The binder covers a patch of riboflavin kinase from Nitrososphaerota where short helical stretches and their neighbouring loops present aromatic rings, prolines and exposed backbone.

Target sequence: MNLLNLKERLLIFLAQSGAYTKSLNMSTSTIAQHLGTSQQSASRILIQLEQNGYIEKIIVGKTTLIRLTNKGLEELRSLYVILKSIFEKPMEIVLEGRVFSGLGEGFYYISLPQYFEQIRERVGFTPYPGTLNIQLLSKDSIENRMLLERIADIPIDGFTNGQRTYGGAKCIKALFNGEQEAALIFVERTHYGKDVVEVIAPVYLRGKYNLRDGDKVFLKITLKTSTQNNNVLNAEAK

Starting minibinder, 69 residues: QRFNPNLTGLELAIHYFAYLMKKGLKEEADALREKIKDVESDEDFEELYEEMEEEGLFDEEFKEFAEEQ

In silico complex, binder last:
């Protein structure tokens, strides 16, 4: 039994063939042979991957070239990070970006009692009310931010106050500039795109680091490892 | 002149919210949160700051709190 479906296997094959740095001239016959399937199935899978935004087709004369999109690479990187965290030491993910100002959107959400109390209880610190907004600088940071949103492990539940319904959020702990306790918050109903991350912390980050708009900062996120799980399993086995 | 020229009007309003929460003044904090939500520009936040200053909200205890942040 193959644990990966044909779509996942095709994405991996395209990446192994270098489709993330260049466009490839790759036939459906080659793909079908690699996957052990028919050309009709290979063609259908390619159409589905393109429709879902994982690959891009580029037509040059009679030739169709294939390239992985950022979304396609992000899916593979998400899988890699999960698998590596099972078998190795904690994986560290770094986001790099520049500070910018909003109009208090993050403050409004964080200061609502139902968000504030859940952050205090579940993230483990009392947040300074508001978020620090960071515009991400690189394709790698944007892809990492998208991955972190998928794997963020601290839920903040949505609620209603009888007049309005507020969406949920997810948090993941981080170190601001490698040292200050913080967390990323991914609000379900954010107005920002995938190139922005919002940071909460128990301190006023702009004051502590003397930050102004445009200043460069980074976030370091450590993922849990299977080594810690192995220690727990070994203790139980004795 | 502002007592803290390094903070925007939004940042000062948020510091005051944090101060109100430290003091246990939850109703006042809730009202300020909703007022901050209605502001649409940096210029409007500077006007909010001026309004709060004219009302005498930035007393010595608040100024000490804000400087500690």
């Amino acid at each position: 039994m193959n644990l990966l479906n044909l779509k996942e296997r095709l994405l991996i094959f395209l990446a192994q063939s270098g489709a993330y740095t260049k466009s490839l001239n790759m036939s459906t016959s080659t793909i079908a042979q690699h996957l052990g399937t028919s050309q009709q199935s290979a063609s259908r899978i390619l159409i589905q991957l393109e429709q879902n935004g994982y690959i891009e087709k580029i037509i040059v004369g009679k030739t169709t070239l294939i390239r992985l999109t950022n979304k396609g690479l992000e899916e593979l990187r998400s899988l890699y990070v999960i698998l590596k965290s099972i078998f190795e030491k904690p994986m560290e993910i770094v986001l790099e970006g520049r500070v910018f100002s909003g109009l208090g959107e993050g403050f409004y959400y964080i200061s609502l009692p139902q968000y504030f109390e859940q952050i205090r209880e579940r993230v483990g610190f009392t947040p300074y009310p508001g978020t620090l907004n960071i515009q991400l600088l690189s394709k790698d940071s944007i892809e990492n931010r998208m991955l972190l949103e998928r794997i963020a492990d601290i839920p903040i539940d949505g609620f209603t106050n009888g007049q309005r319904t507020y969406g949920g959020a997810k948090c993941i702990k981080a170190l601001f500039n490698g040292e200050q306790e913080a967390a990323l918050i991914f609000v379900e109903r954010t107005h920002y795109g995938k190139d922005v991350v919002e940071v909460i912390a128990p301190v006023y980050l702009r004051g502590k680091y003397n930050l102004r708009d445009g200043d460069k900062v980074f976030l370091k996120i450590t993922l849990k490892t299977s080594t810690q799980n192995n220690n727990v399993l070994n203790a139980e086995a004795k | 002149q502002r007592f803290n020229p390094n903070l925007t009007g939004l940042e000062l309003a948020i510091h005051y919210f944090a101060y109100l929460m430290k003091k246990g003044l939850k109703e006042e904090a809730d009202a300020l949160r909703e007022k901050i939500k209605d502001v649409e520009s940096d210029e409007d936040f500077e006007e909010l700051y001026e309004e709060m200053e004219e009302e005498g909200l930035f007393d010595e205890e608040f100024k000490e709190f804000a400087e500690e942040q």

None of these binders was made or tested, so all structures and binding effects are predictions.

At the start, binder helix 1 lay across target Phe107, Tyr128 and Pro129 and reached Tyr204, while helix 2 covered Tyr108, Ser111 and Leu112. Throughout, residues numbered above 100 belong to the target and the rest to the binder. Each variant was built on the best design so far, called the reference, and compared with it.

## Variant 1: Ile14Gln

Ile14, in helix 1, rested against Phe107, Tyr128 and Pro129. Under Ile14Gln, the predicted affinity moved sharply upward, and this became the reference.

Gln14 kept both aromatic contacts and hydrogen-bonded to the Pro129 backbone. Its amide probably satisfied a polar group that isoleucine could only cover. Nearby, Leu10 and Ala13 met Phe107 and Phe17 reached Phe116, although Glu34 lost its hydrogen bond to Tyr108.

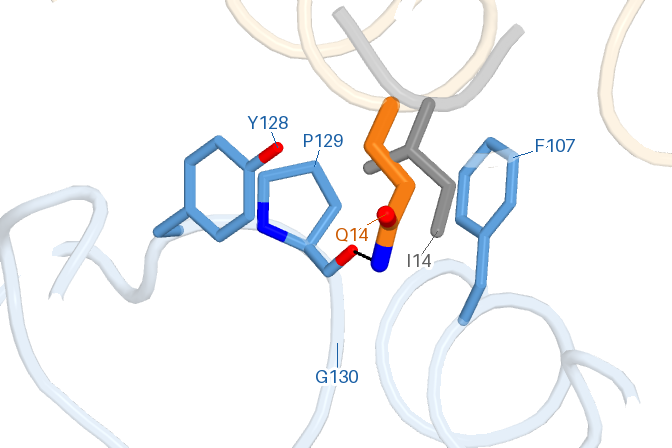
Ile14Gln, with the old side chain in gray, the new one in orange, and target Phe107, Tyr128 and Pro129 in blue. Dashes in these pictures mark polar contacts in a single prediction; the discussion ignores those that don't recur across predictions.

## Variant 2: Ala13Leu/Phe45Tyr

Ala13 in helix 1 touched Phe107, and Phe45 in helix 3 touched Gly104. For this variant, binding was expected to be stronger than the reference's, and both mutations were kept.

Leu13 offered Phe107 a larger nonpolar surface, while Tyr45 added a hydrogen bond to the Gly104 backbone. Either or both could explain the gain.

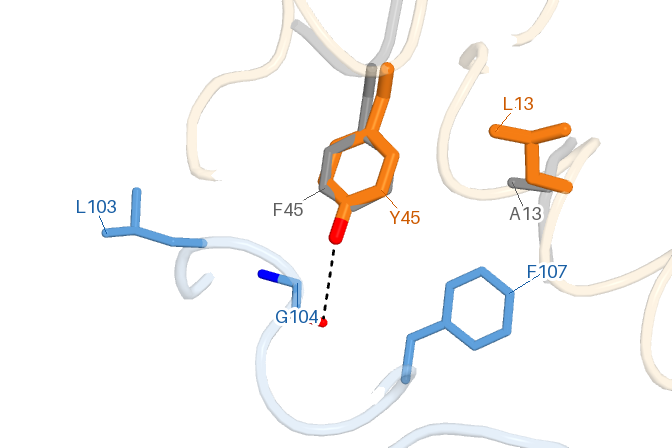
Ala13Leu/Phe45Tyr beside target Leu103, Gly104 and Phe107.

## Variant 3: Ala18Phe/Arg33Gln

Ala18 in helix 1 sat against Tyr128 and Pro129. Arg33 in helix 2 lay along Tyr108, Ser111, Leu112 and Pro113, hydrogen-bonding to the Ser111 backbone. The predicted consequence was strengthened binding, and the pair joined the reference.

Phe18 extended the loop contact to Pro127. Gln33 gave up Pro113 but hydrogen-bonded to Ser111 and the Tyr108 backbone. Broader packing and better polar pairing were both plausible causes, and the variant did not separate them.

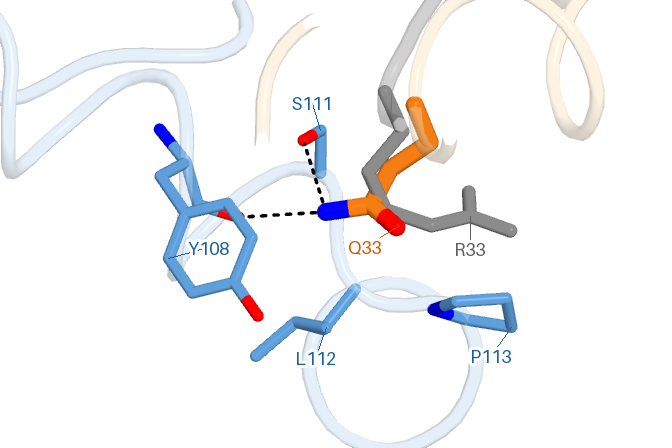
Arg33Gln with target Tyr108, Ser111, Leu112 and Pro113.

## Variant 4: Ile36Tyr/Gln69Tyr

Ile36 in helix 2 contacted Phe107 and Tyr108, and the terminal Gln69 contacted Tyr204. The modelled interface bound far worse, so the reference stood.

Tyr36 left Tyr108 and hydrogen-bonded to Ser111, while Gln33 lost its hydrogen bonds, suggesting that the ring displaced a useful neighbour. Tyr69 only grazed Tyr204 and Gly207, which may also have mattered.

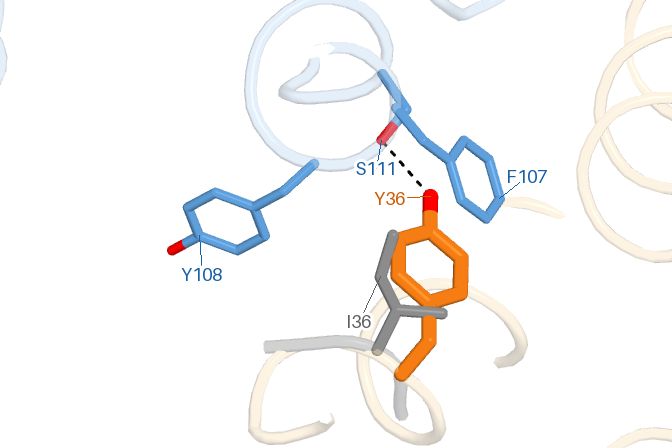
Ile36Tyr with target Phe107, Tyr108 and Ser111.

## Variant 5: Leu13Gln/Ile36Glu

Leu13 and Ile36 both leaned on Phe107, with Ile36 also meeting Tyr108. According to the structural model, the pair decreased binding, and it was dropped.

The new residues kept those partners, but polar groups probably suited the aromatic surface less well. Gln33 also lost its hydrogen bond to Ser111.

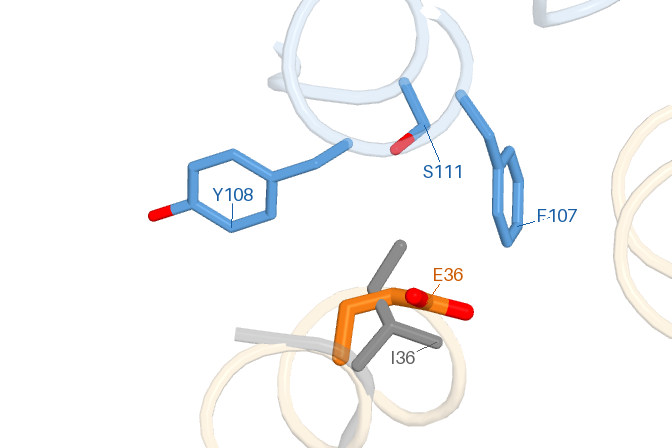
Ile36Glu beside target Phe107, Tyr108 and Ser111.

## Variant 6: Phe17Leu/Ile36Phe

Phe17 in helix 1 nestled among Phe107, Ser111, Phe116 and Pro129, while Ile36 touched Phe107 and Tyr108. Carrying these mutations, the binder was predicted to attach much less firmly, and neither was kept.

Leu17 reached neither target phenylalanine, Phe36 traded Tyr108 for Ser111, and Leu13 came off Phe107. A ring at 36 apparently could not replace the one removed from 17.

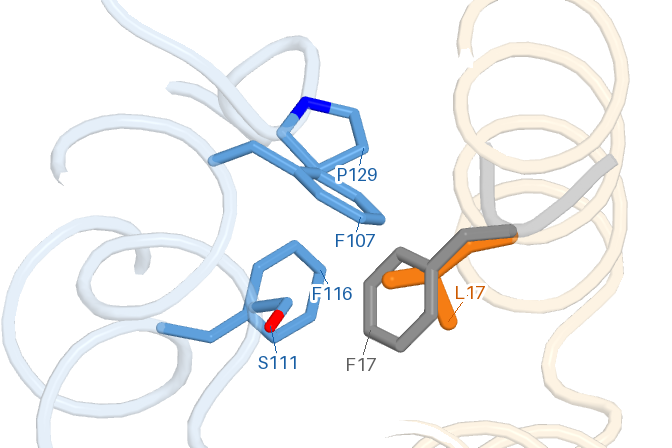
Phe17Leu among target Phe107, Ser111, Phe116 and Pro129.

## Variant 7: Gln14Tyr

Gln14 lay against Phe107 and Tyr128 and bonded to the Pro129 backbone. Under Gln14Tyr, the computed affinity fell steeply, leaving the reference unchanged.

The binder could not be placed reliably, so there were no new contacts to interpret. A rigid ring was probably too bulky here and unable to reproduce the amide's hydrogen bond.

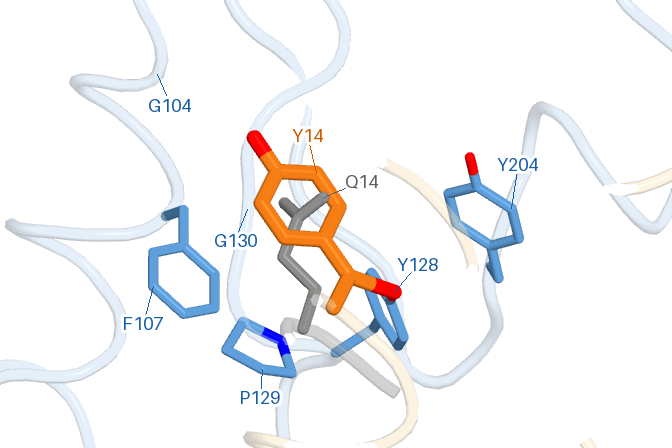
Gln14Tyr with target Phe107, Tyr128, Pro129 and Gly130.

## Variant 8: Leu10Ser/Phe17Ile

Leu10 in helix 1 covered Gly104 and Phe107, and Phe17 bridged Phe107, Ser111, Phe116 and Pro129. Binding was expected to be much weaker than the reference's, and the pair was discarded.

No dependable binding geometry emerged. Shrinking both side chains may have removed too much nonpolar surface around Phe107.

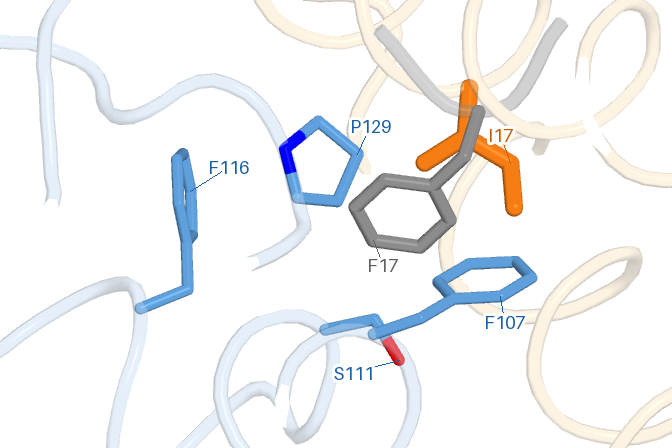
Phe17Ile with target Phe107, Ser111, Phe116 and Pro129.

## Variant 9: Glu11Arg/Gln14His

Glu11 in helix 1 hydrogen-bonded to Tyr204, and Gln14 to the Pro129 backbone. The predicted consequence was greatly weakened binding, so the reference stayed.

The binder's position was uncertain. Arg11 might have been repelled by Arg206, Glu11's salt-bridge partner in the starting design, and histidine might have lacked glutamine's reach.

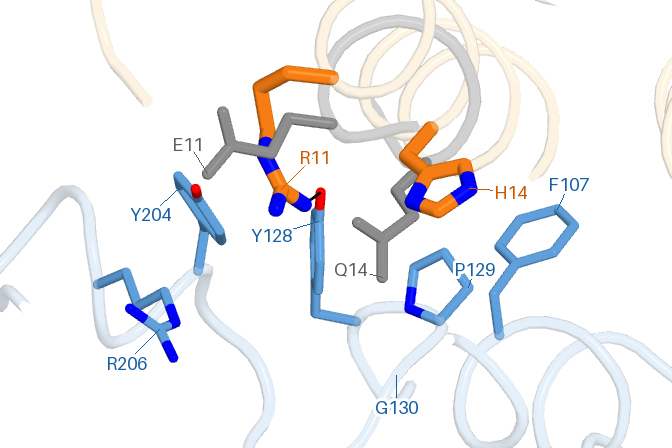
Glu11Arg/Gln14His near target Tyr128, Pro129, Tyr204 and Arg206.

## Variant 10: Leu10Trp/Gln14Leu

Leu10 touched Gly104 and Phe107, while Gln14 met Phe107, Tyr128 and the Pro129 backbone. The modelled interface bound far worse, and neither mutation went forward.

The complex was too uncertain to read. Leucine's side chain cannot hydrogen-bond, and tryptophan may have crowded the Gly104 loop.

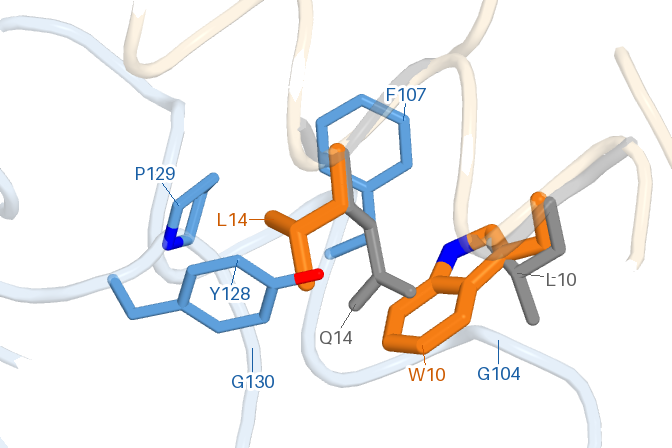
Leu10Trp/Gln14Leu laid onto the earlier design's pose, with target Gly104, Phe107, Tyr128 and Pro129.

## Variant 11: Gln14Arg/Lys37Glu

Gln14 held the Pro129 backbone beside Phe107 and Tyr128, and Lys37 in helix 2 rested on Tyr108. According to the model, the pair greatly decreased binding, and it was set aside.

Both replacements kept those contacts, including the hydrogen bond, and only Leu10's contact with Gly104 disappeared. The contacts did not explain so large a drop, though the altered charges may have contributed.

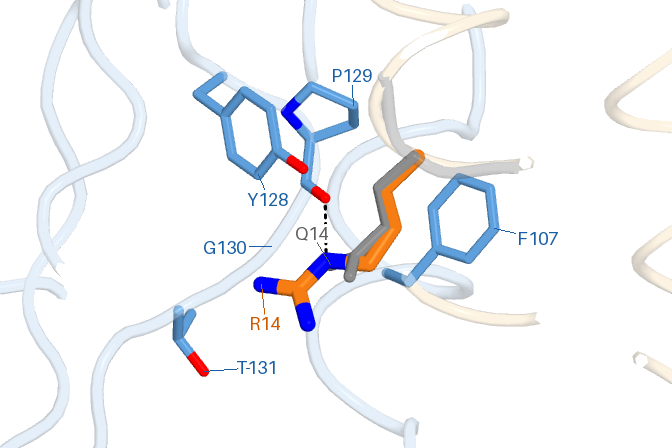
Gln14Arg with target Phe107, Tyr128, Pro129 and Thr131.

## Variant 12: Asp30Tyr/Gln33Arg

In helix 2, Asp30 brushed Pro113, while Gln33 bonded to Ser111 and the Tyr108 backbone. With these mutations, the binder was predicted to attach far less firmly, so the reference held.

Tyr30 settled against Pro113, and Arg33 preserved glutamine's contacts. However, Ile36 and Lys37 left Tyr108, and binder Lys26 came close to the like-charged Arg120. The damage may therefore have been indirect.

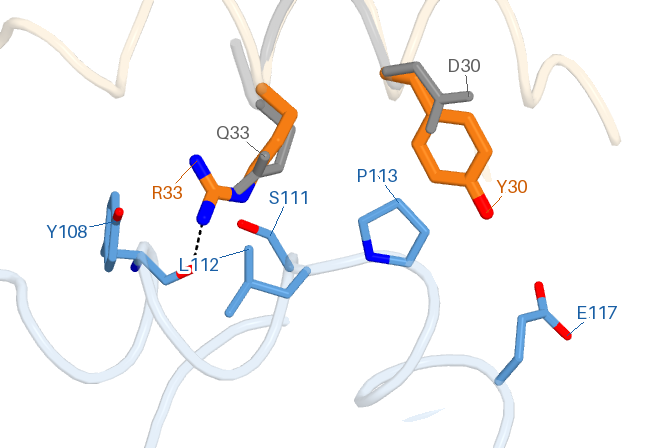
Asp30Tyr/Gln33Arg with target Tyr108, Ser111, Leu112 and Pro113.

## Variant 13: His15Asn/Phe17Glu

His15 in helix 1 hydrogen-bonded to Tyr128 and touched Tyr204, while Phe17 contacted Phe107, Ser111, Phe116 and Pro129. Under this pair, the predicted affinity moved far downward, and both were dropped.

No trustworthy arrangement was found. Shortening residue 15 while placing a charge among nonpolar rings plausibly loosened helix 1 on both sides.

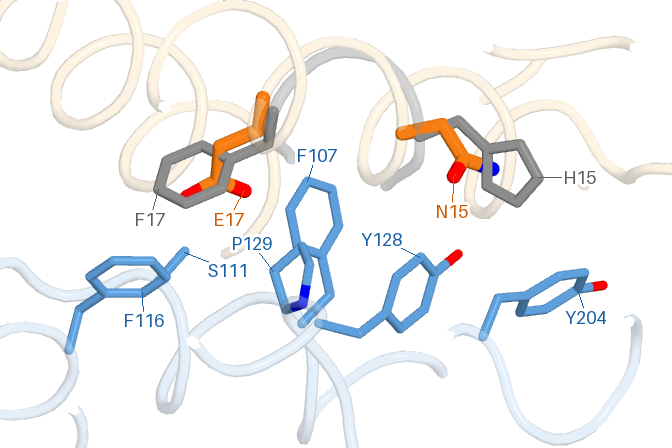
His15Asn/Phe17Glu laid onto the earlier design's pose, with target Phe107, Phe116, Tyr128 and Tyr204.

## Variant 14: Phe17Glu/Gln33Thr

Phe17 and Gln33 both touched Ser111, the former also reaching Phe107, Phe116 and Pro129, the latter Tyr108 and Leu112. Binding was expected to be weaker than the reference's, and the variant was not kept.

Glu17 lost Phe116 but hydrogen-bonded to Ser111, perhaps offsetting some of the cost. Thr33 bonded to the backbone of Ser111 instead of Tyr108. The loss was milder than with His15Asn/Phe17Glu, hinting that His15 mattered, although it was never changed alone.

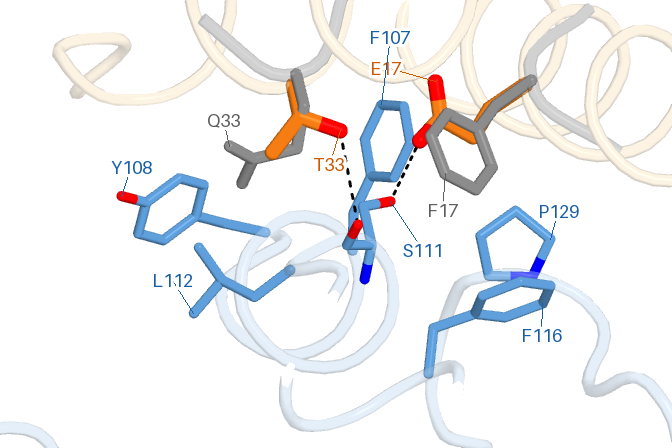
Phe17Glu/Gln33Thr with target Phe107, Tyr108, Ser111 and Phe116.

## Variant 15: Gln14Ile/Phe18Glu

Gln14 bonded to the Pro129 backbone, and Phe18 covered Pro127, Tyr128 and Pro129. The computed interface bound far worse, and the reference remained.

The model gave no reliable placement. Restoring isoleucine undid a favourable mutation, and glutamate probably matched the proline-rich loop poorly.

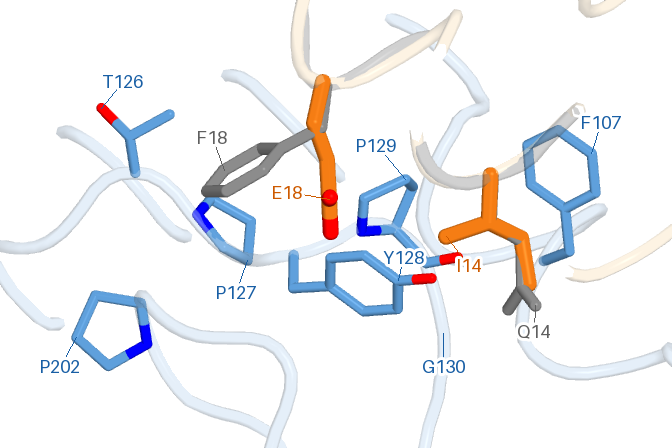
Gln14Ile/Phe18Glu laid onto the earlier design's pose, with target Phe107, Pro127, Tyr128 and Pro129.

## Variant 16: Leu10Phe/Phe17Val

Leu10 lay over Gly104 and Phe107, and Phe17 against Phe107, Ser111, Phe116 and Pro129. Carrying this pair, the binder was predicted to attach much less firmly, and neither was retained.

Its orientation was unresolved. Valine was probably too short to span the space phenylalanine had filled, and the ring at 10 may have fitted poorly.

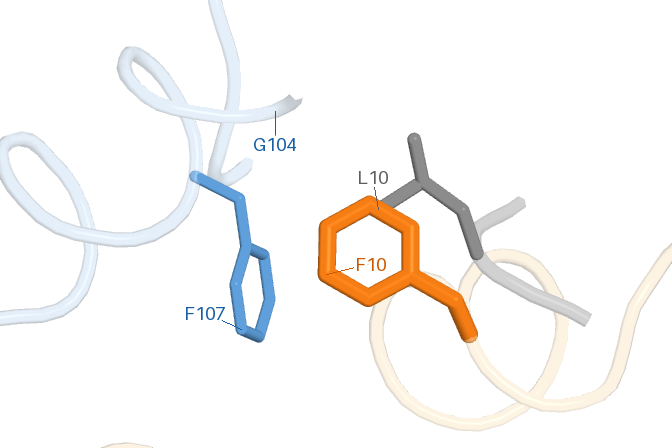
Leu10Phe beside target Gly104 and Phe107.

## The overall picture

Variant 3 ranked best, carrying Ala13Leu/Ile14Gln/Ala18Phe/Arg33Gln/Phe45Tyr. It had a confidently modelled interface and far better predicted binding than the start.

Final sequence: QRFNPNLTGLELLQHYFFYLMKKGLKEEADALQEKIKDVESDEDYEELYEEMEEEGLFDEEFKEFAEEQ

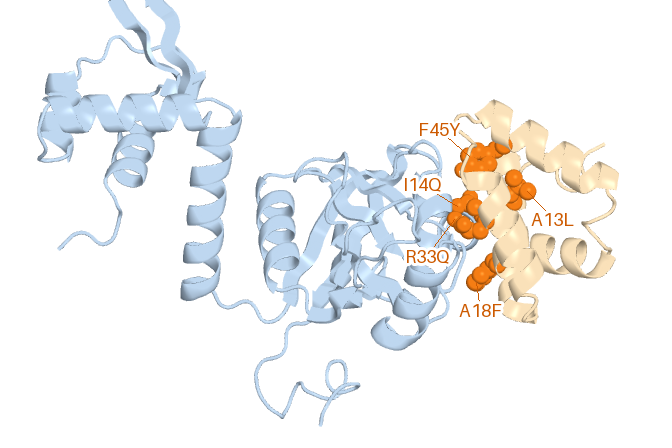
The final complex, with the target pale blue, the binder pale orange and side chains that differ from the start as orange spheres.

The predictions favoured an interface carried by helix 1, with neutral hydrogen-bonding groups set among hydrophobic contacts. Glutamine at 14, bonding to the Pro129 backbone, had the clearest support, since only that position was mutated alone. Around it, the preferred design placed Leu10 and Leu13 on Phe107, Phe17 against Phe107 and Phe116, and Phe18 over Pro127 to Pro129. Glu11 and His15 supplied hydrogen bonds to Tyr204 and Tyr128, respectively. From the other helices, Gln33 and Tyr45 engaged exposed backbone, and a compact Ile36 met Phe107 and Tyr108.

The predictions argued against aromatic, aliphatic or positively charged replacements at 14, smaller or charged residues at 17, and rings or acids at 36. Variants that resized Leu10 or reversed the charge at 11 or 37 also fared badly. Most of these warnings came from paired mutations, so they apply more firmly to the combinations than to any one residue.